# Designing a nanobody against an OmpA family protein

The target is an OmpA family protein from Arenimonas sp., possibly a single domain of it.

Target sequence: MLLLLSTVPAQALACDSQGGYVQDANLYYELGSSTLTSSGRQTLEMVAAQAKGCEVLVIVSGHVDASELESNPGLSQARIDDVRTQLLAKGFAEDDFIVRDRKFDSPARPTGPGVREPLNRRAGLVFVVF

Starting nanobody, numbered sequentially along the chain: EVQLVESGGGLVQTGGSLRLSCTASGSGSFLPLMGWYRQVPGTQYELVAGIRVDGKTKYEDSVKGRFTISRDNAKNTLYLQMNSLKPEDTGMYYCAGFSLRLLRLSWGQGTQVTVSS

Computed backbone of the complex, before any changes:
Amino acid sequence: MLLLLSTVPAQALACDSQGGYVQDANLYYELGSSTLTSSGRQTLEMVAAQAKGCEVLVIVSGHVDASELESNPGLSQARIDDVRTQLLAKGFAEDDFIVRDRKFDSPARPTGPGVREPLNRRAGLVFVVF
Amino acid sequence: EVQLVESGGGLVQTGGSLRLSCTASGSGSFLPLMGWYRQVPGTQYELVAGIRVDGKTKYEDSVKGRFTISRDNAKNTLYLQMNSLKPEDTGMYYCAGFSLRLLRLSWGQGTQVTVSS
């Protein structure tokens, strides 16, 4: 299982305001569901712990694969809501979220209609120190 | 790639005002966070003021009440109204924007602000 952390050392979020420091992750979901995969849950726990204690802007994007788009039209928003709910429970501030419901507009892998693609079943998460 | 171009710097007397502008163009133009940074010669860069795409702002303590940051999301333009300028405000002012596409701050070339005593 590949954990994709773009640029952040595990302890680098020292709440430094000089550079707008970033941590990001993709959180993967089960087909047709707003339930994270086991690796998705593990990733959420890790990145949330690294950002905890800092005043951050939290950017959450919701995504679906092409098979989910027509059959479950609210799913990308439900994935956003799932991430927000879990982060609020971990003490992140309610008014520091920016959400973007991308549906199938920004797939990690472009596909044709109706195609199942695990890499597209995701919520994108970015922490920006502000 | 987003490009940031600053303008509005110059020479002004103590107590004067300047308005800085920064226009963002290019691909990846959704910038959830923008801000103004300054560097006084021989010092570190410091955040002067920041603004989120939803309008929430943050100011360095020494500029509160004197500087106002704003943005026009339709024009991808960031502003800094600087009033009651002091000699210690002298420095190179940089526009910066956080790019979701690049996952980092993008920076302009800077504009010089000089406040004479």

All structures and shifts in binding described here are computed predictions, and none has been checked by experiment.

## The CDR2 and CDR3 contacts

Mutant 1 changes the binder's Ile51 to Val, Arg52 to Tyr and Phe98 to Leu, and ranks far worse than the starting design. In that design, Arg52 of CDR2 forms a salt bridge with target Asp96, hydrogen-bonds to the backbone of Asp95 and rests against Leu57 and Phe130. Phe98 of CDR3 covers target Val22 and Val128, while Ile51 hardly participates. The mutant has no reliable pose, but the lost charge and the smaller hydrophobic side chain are both plausible causes.

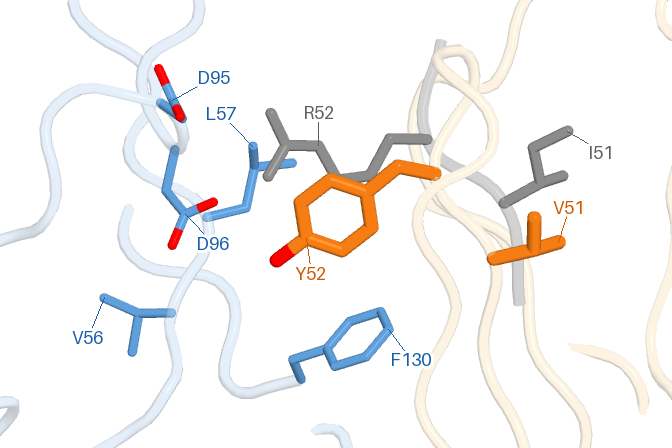
Arg52 to Tyr and Ile51 to Val near target Leu57, Asp95, Asp96 and Phe130, with old side chains gray, new ones orange and target residues blue. Throughout, dashed lines are the polar contacts of just the one model drawn; the text goes by what most predictions agree on, which may be fewer bonds.

Mutant 2, with Leu100 to Pro and Leu103 to Trp in CDR3, comes out behind in the prediction. Binder Leu100 lies against target Ile59, Arg100 and Val126, and proline keeps only Val126. Leu103 meets target Val22, Asp24 and Val126, whereas tryptophan finds no lasting partner. The pose shifts, bringing binder Leu33 onto target Val128, which apparently does not make up for the lost packing.

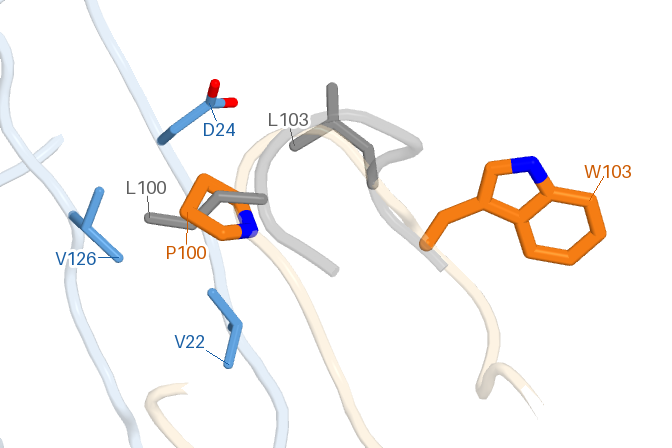
Leu100 to Pro and Leu103 to Trp near target Val22, Asp24 and Val126, with the old binder overlaid on the new pose.

Mutant 3 changes Ile51 to Glu and Arg52 to Asn, and is far less likely to bind, by the model. No dependable pose emerges. Asparagine lacks the reach and charge that arginine offers target Asp96, and glutamate adds negative charge near an already acidic patch, so either could be responsible.

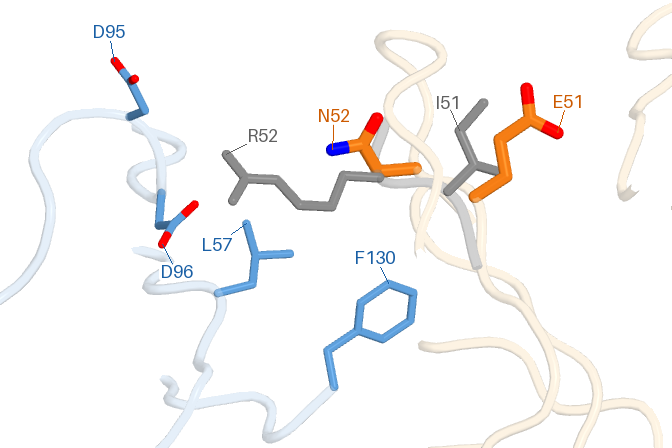
Arg52 to Asn and Ile51 to Glu beside target Leu57, Asp95, Asp96 and Phe130.

## Around the target's Phe130 and neighboring strands

Leu33 to Glu, Lys58 to Ile and Leu105 to Asn make mutant 4, which is far inferior by the score. Originally, Leu33 of CDR1 and Lys58 of CDR2 both contact target Phe130, with the lysine also hydrogen-bonding to its backbone. Leu105 of CDR3 lies over target Gly19 and Gly20. The model cannot place the mutant with confidence, perhaps because polar groups replace nonpolar packing and isoleucine's side chain cannot donate a hydrogen bond.

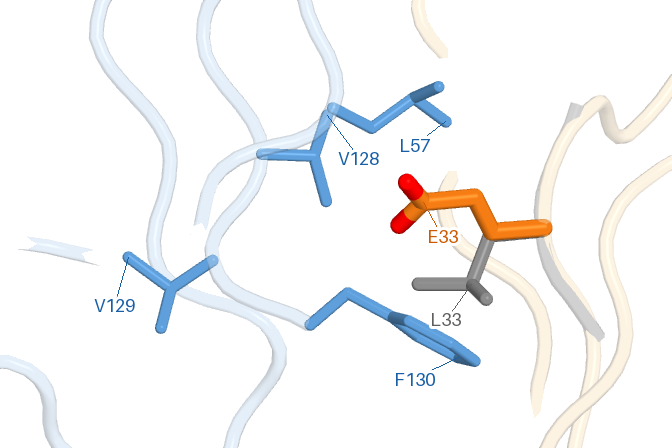
Leu33 to Glu near target Leu57, Val128 and Phe130, with the mutant overlaid on the earlier pose.

Mutant 5 combines Gly50 to Glu, Leu100 to Ala and Leu103 to Phe, and falls far behind in the prediction. Its pose is uncertain. Binder Gly50 only grazes target Phe130, but there may be little room for a side chain there. Alanine also removes most of the surface that binder Leu100 presents to target Ile59 and Val126.

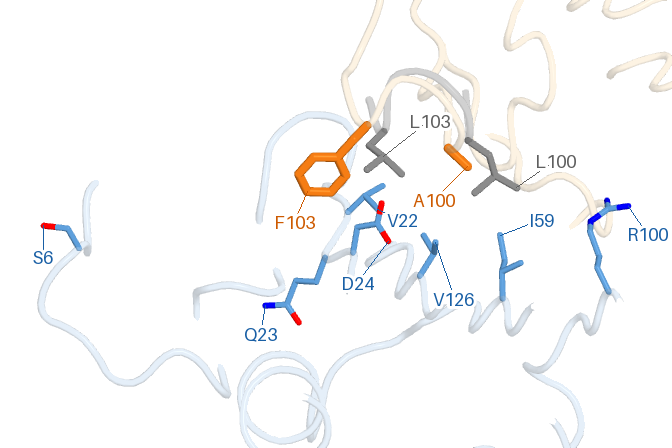
Leu103 to Phe and Leu100 to Ala near target Val22, Asp24, Ile59, Arg100 and Val126.

With Phe30 to Asn, Leu103 to Glu and Leu105 to Met, mutant 6 ranks about level with the starting design, which remains the best design so far. Position 30 in CDR1 loses its contact with target Arg100, but Glu103 forms a salt bridge to that arginine. Met105 lies on target Gly20 and Tyr21. Binder Pro32 moves from target Ile59 to Leu57 and Ile98, and Tyr37 reaches Gly19, while the binder's Lys58 hydrogen bond and its Leu100 contact with target Val126 disappear. Gains and losses seem to cancel.

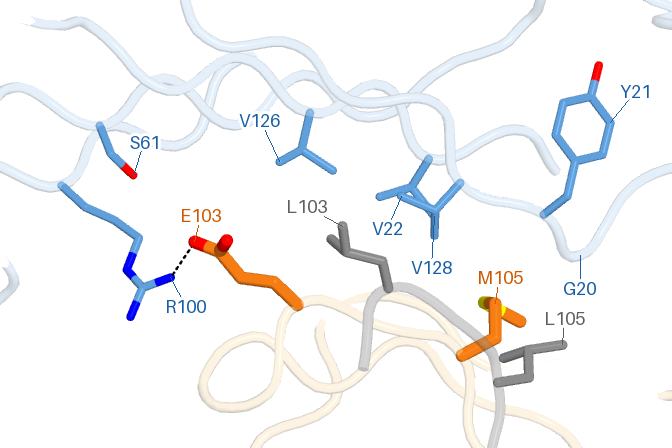
Leu105 to Met and Leu103 to Glu near target Gly20, Tyr21, Val22 and Arg100.

Mutant 7 carries Phe30 to Trp, Gly50 to Ile and Lys58 to Val. It ranks far worse, and has no credible pose. As in mutant 4, binder position 58 can no longer hydrogen-bond to target Phe130 through its side chain, and as in mutant 5, position 50 gains bulk. Either may matter, as may the larger ring at 30.

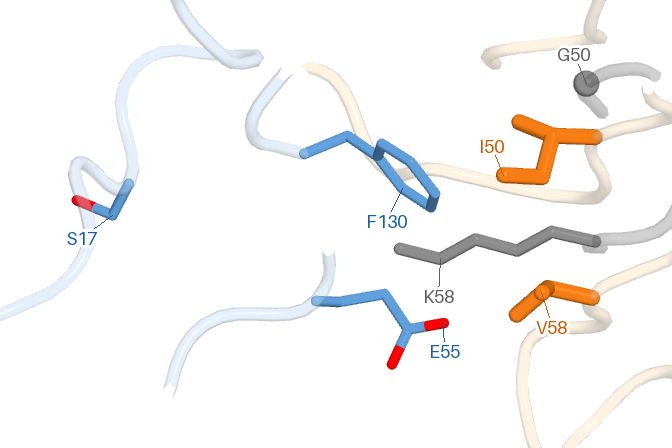
Lys58 to Val and Gly50 to Ile near target Ser17, Glu55 and Phe130.

Mutant 8 changes Leu33 to Glu, Arg52 to Lys and Leu103 to Asn, and the model finds it much less likely to bind. Again no pose is trustworthy. Lysine keeps the charge at 52 but lacks arginine's flat, multiply hydrogen-bonding tip for target Asp95 and Asp96. That alone need not explain the result, since Glu33 also puts a charge beside the ring of target Phe130.

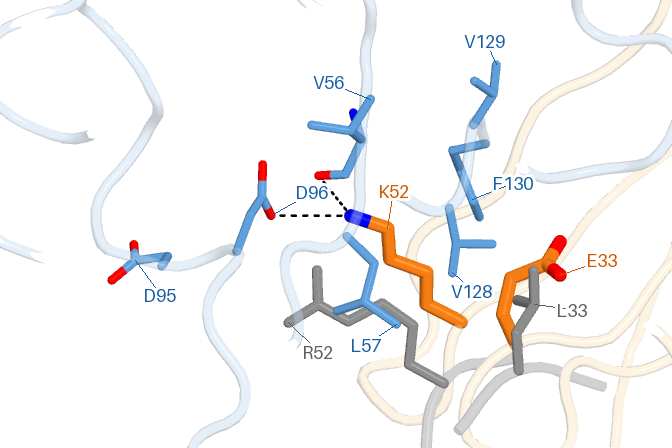
Arg52 to Lys and Leu33 to Glu near target Leu57, Asp95, Asp96, Val128 and Phe130.

## The target's Ile98, its aspartates and the Gly20 loop

Mutant 9, with Pro32 to Val, Val53 to Tyr and Lys56 to Arg, comes out ahead in the prediction and becomes the best design so far. Val32 contacts target Leu57 and Ile98, where proline met Ile59. In CDR2, Tyr53 settles against target Ile98, which valine only brushed, and Arg56 keeps the lysine's salt bridges to Asp95 and Asp96.

Elsewhere, binder Leu47, Phe98 and Leu100 pick up target Phe130, Ile59 and Ile98, respectively. Binder Phe30 leaves target Arg100, and Leu100 leaves Val126. Fuller burial of target Ile98 is a likely benefit, though no single change can claim it.

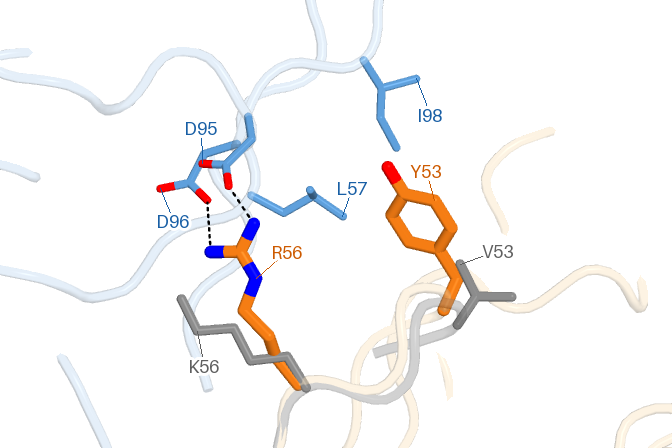
Lys56 to Arg and Val53 to Tyr near target Leu57, Asp95, Asp96 and Ile98, with the old binder overlaid on the new pose.

Mutant 10 adds Phe98 to Tyr and Leu105 to Trp, and is superior by the score, so both changes carry forward. Tyr98 contacts target Val22, Ile59 and Val128, just as phenylalanine does. Where Leu105 only rests on target Gly20, tryptophan also hydrogen-bonds to its backbone and reaches Val128. Framework Tyr37 gains target Phe130. Glycine leaves the backbone exposed, which probably suits a broad ring bearing a hydrogen-bond donor.

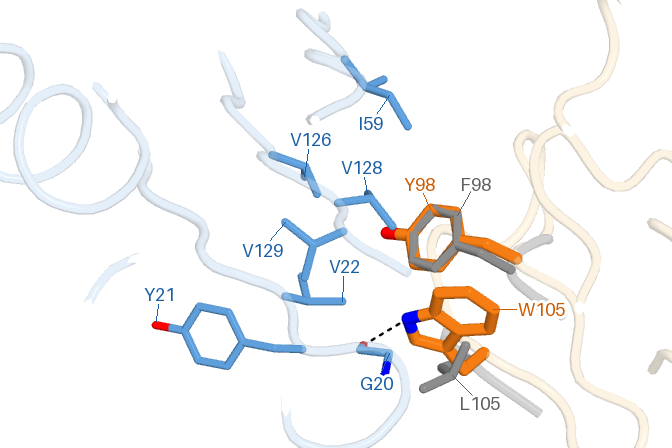
Phe98 to Tyr and Leu105 to Trp near target Gly20, Val22, Ile59 and Val128.

Gly50 to Trp, Tyr98 to Met and Leu103 to Trp put mutant 11 far behind mutant 10 in the prediction. With no convincing pose, the cause is open. Tryptophan may crowd position 50 near target Phe130, methionine removes the ring over Val22, Ile59 and Val128, and a bulky group replaces the leucine that now sits against target Ile59 and Arg100.

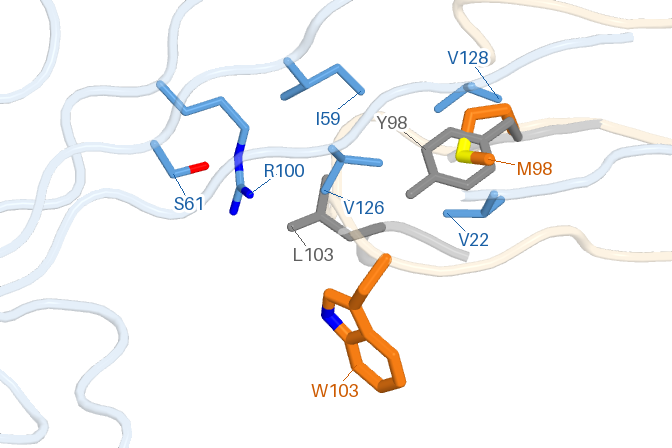
Leu103 to Trp and Tyr98 to Met near target Val22, Ile59, Arg100 and Val128, with the mutant overlaid on the earlier pose.

Mutant 12 changes Arg56 to Lys and Trp105 to Gln, and is predicted to bind more weakly than mutant 10. Lys56 lets go of target Asp95 and Asp96 and merely skims Phe130. Gln105 stays on target Gly20 but loses the hydrogen bond and the Val128 contact. Lysine does reach the aspartates in the starting design, so its behavior seems to depend on its surroundings.

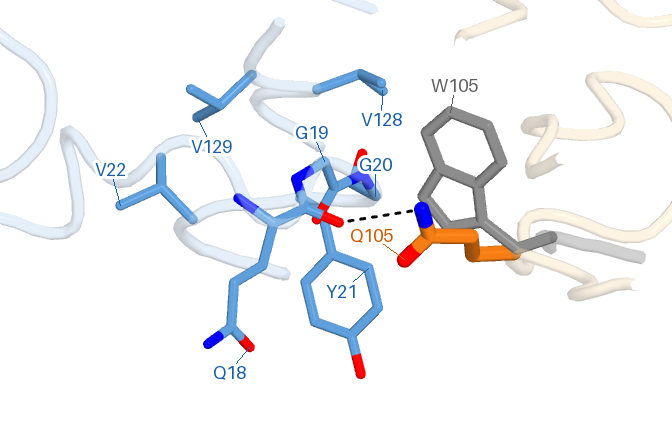
Trp105 to Gln near target Gly19, Gly20 and Val128.

## The hydrophobic center and its rim

Mutant 13 brings together Leu33 to Tyr, Arg101 to Leu and Leu103 to Phe, and ranks far worse than the best design so far. Binder Leu33 by now touches target Leu57, Val128 and Phe130, and tyrosine retains only Phe130. Phe103 loses target Ile59 and scarcely meets Arg100, while position 101 gives up a marginal contact with that arginine. Binder Tyr37 and Leu47 also leave target Phe130, although Leu47 gains a backbone hydrogen bond with Ser17. The rings probably fit less snugly than the leucines.

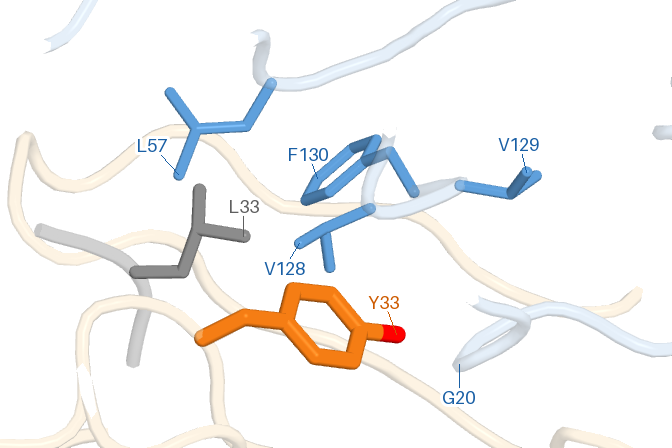
Leu33 to Tyr near target Leu57, Val128 and Phe130.

Mutant 14, with Phe30 to Asn, Tyr98 to Phe and Arg101 to Asp, is predicted to bind more tightly and replaces mutant 10 as the best design so far. The contacts explain little of this. Neither residue at 30 engages the target steadily, Phe98 keeps the same partners, and position 101 still only grazes target Arg100. Binder Trp105 does gain target Phe130. Aspartate may ease repulsion from the target arginine, and phenylalanine may spare the cost of burying a hydroxyl.

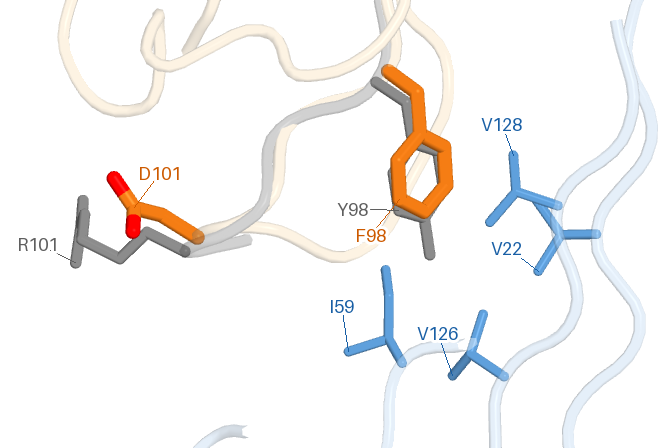
Tyr98 to Phe and Arg101 to Asp, shown with target Val22, Ile59, Val126 and Val128.

Val32 to Pro and Phe98 to Tyr leave mutant 15 inferior to mutant 14 by the score. Both positions keep their target partners: Leu57 and Ile98 for residue 32, and Val22, Ile59 and Val128 for residue 98. Binder Tyr37 gains target Gly20, but Arg56 loses its salt bridge to Asp95, hinting at a subtle change in fit.

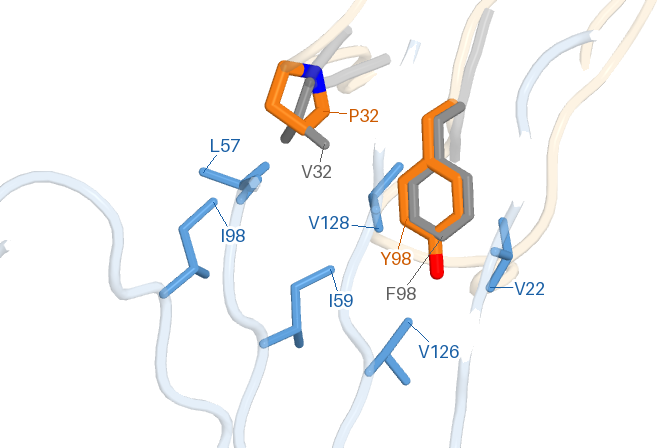
Phe98 to Tyr and Val32 to Pro near target Val22, Leu57, Ile59, Ile98 and Val128.

Mutant 16 changes Arg56 to His and Leu100 to Asp, and is less likely to bind, by the model. Histidine, shorter and mostly neutral, abandons target Asp95 and Asp96 and only brushes Glu55. Binder Asp100 forms a salt bridge with target Arg100 but gives up Ile59 and Ile98. Binder Asp101 pairs with target Arg102, and Leu103 trades target Arg100 for Val126. The new ion pairs apparently do not repay the combined losses.

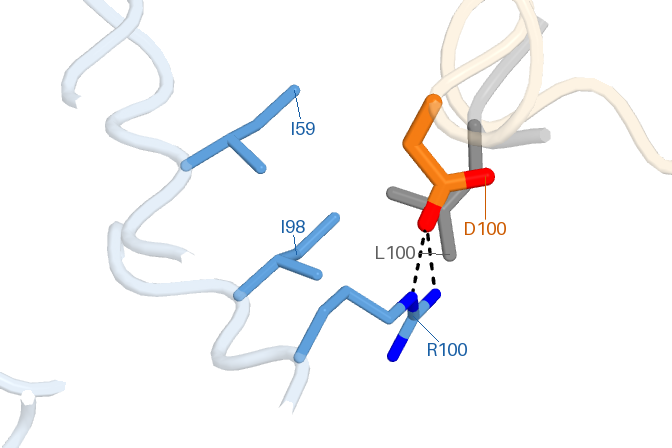
Leu100 to Asp beside target Ile59, Ile98 and Arg100.

## From the Gly20 loop to CDR2

Mutant 17 pairs Phe98 to Tyr with Trp105 to Gln and ranks worse than mutant 14. Tyr98 keeps the same neighbors, but Gln105 only skims target Gly19 and Gly20, where tryptophan spans Gly20, Val128 and Phe130. Binder Leu33 loses target Leu57 and Val128, and Tyr37 loses Phe130, despite new contacts from Arg52 to Leu57 and Lys58 to Phe130. The tryptophan may help seat the residues around it.

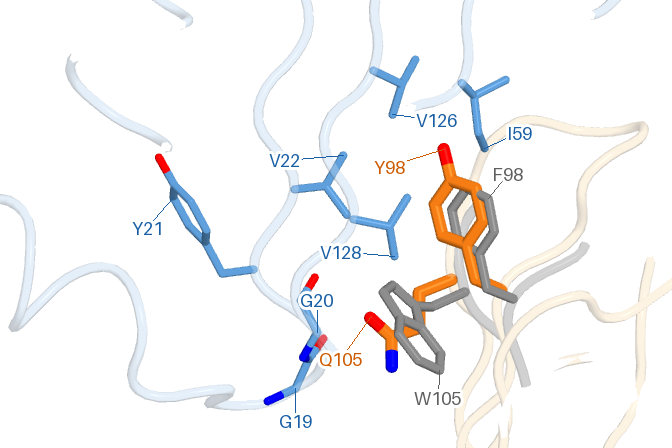
Phe98 to Tyr and Trp105 to Gln near target Gly19, Gly20, Val22, Ile59 and Val128.

Mutant 18, with Tyr53 to Ile, Arg56 to Lys and Trp105 to Gln, comes out behind in the prediction. Ile53 no longer holds target Ile98, Lys56 turns from the aspartates to Glu55, and Gln105 keeps only Gly20. Binder Lys58 exchanges its salt bridge to target Glu55 for contact with Phe130, while Leu33 loses Leu57 and Tyr37 loses Phe130. Several parts of the interface thin at once, so the cause cannot be narrowed to one change.

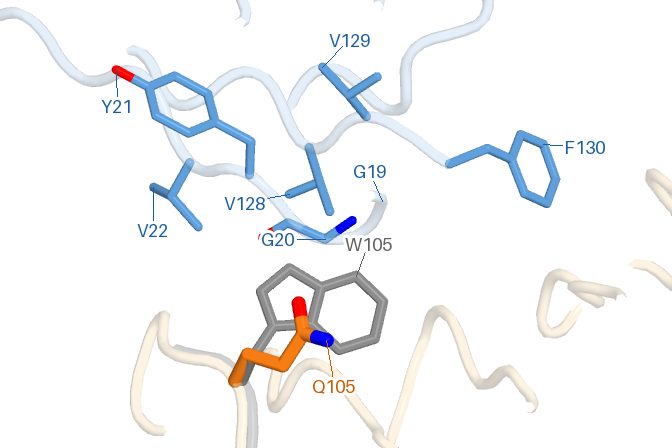
Trp105 to Gln near target Gly19, Gly20, Val128 and Phe130.

## What the target asks of a binder

The best design overall is mutant 14, which ranks far better than the start and has a confidently predicted interface. It carries Phe30 to Asn, Pro32 to Val, Val53 to Tyr, Lys56 to Arg, Arg101 to Asp and Leu105 to Trp.

Final sequence: EVQLVESGGGLVQTGGSLRLSCTASGSGSNLVLMGWYRQVPGTQYELVAGIRYDGRTKYEDSVKGRFTISRDNAKNTLYLQMNSLKPEDTGMYYCAGFSLDLLRWSWGQGTQVTVSS

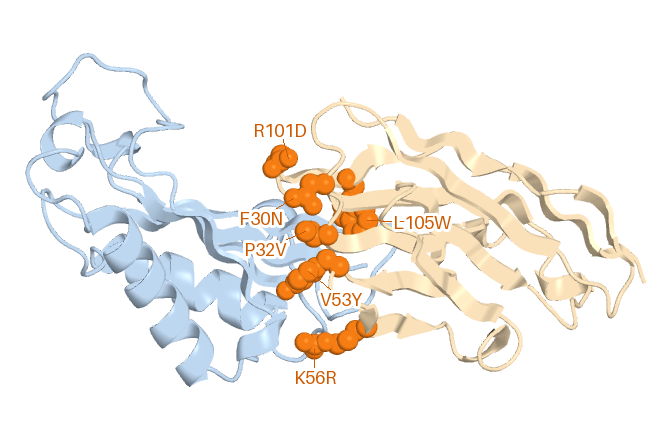
The final complex, with the target pale blue, the binder pale orange and side chains that differ from the start as orange spheres.

The predictions favor close nonpolar coverage of the target's strands. Binder Val32 and Leu33 cover target Leu57, Phe98 covers Val22, Ile59 and Val128, and Leu100 and Leu103 meet Ile59 and Arg100. Binder Val32, Tyr53 and Leu100 surround target Ile98. At 105 the favored residue is tryptophan, linking target Gly20 to Val128 and Phe130, with framework Tyr37, Leu47 and Trp107 adding contacts around Gly19 and Phe130.

At the acidic edge, the predictions favor arginines at binder positions 52 and 56 for target Asp95 and Asp96, and lysine at 58 for Glu55. Positions 30 and 101 contribute little direct contact and accept small polar or acidic residues.

Every mutant combines changes, so the warnings are inferences. The predictions argue against replacing the binder's Arg52, Arg56 or Lys58, adding a side chain at Gly50, putting a charge or ring at 33, or using glutamine at 105. They also disfavor rings at 103, although glutamate is tolerated there in one mutant, and replacing binder Leu100 with a smaller or charged residue, even one that gains a salt bridge.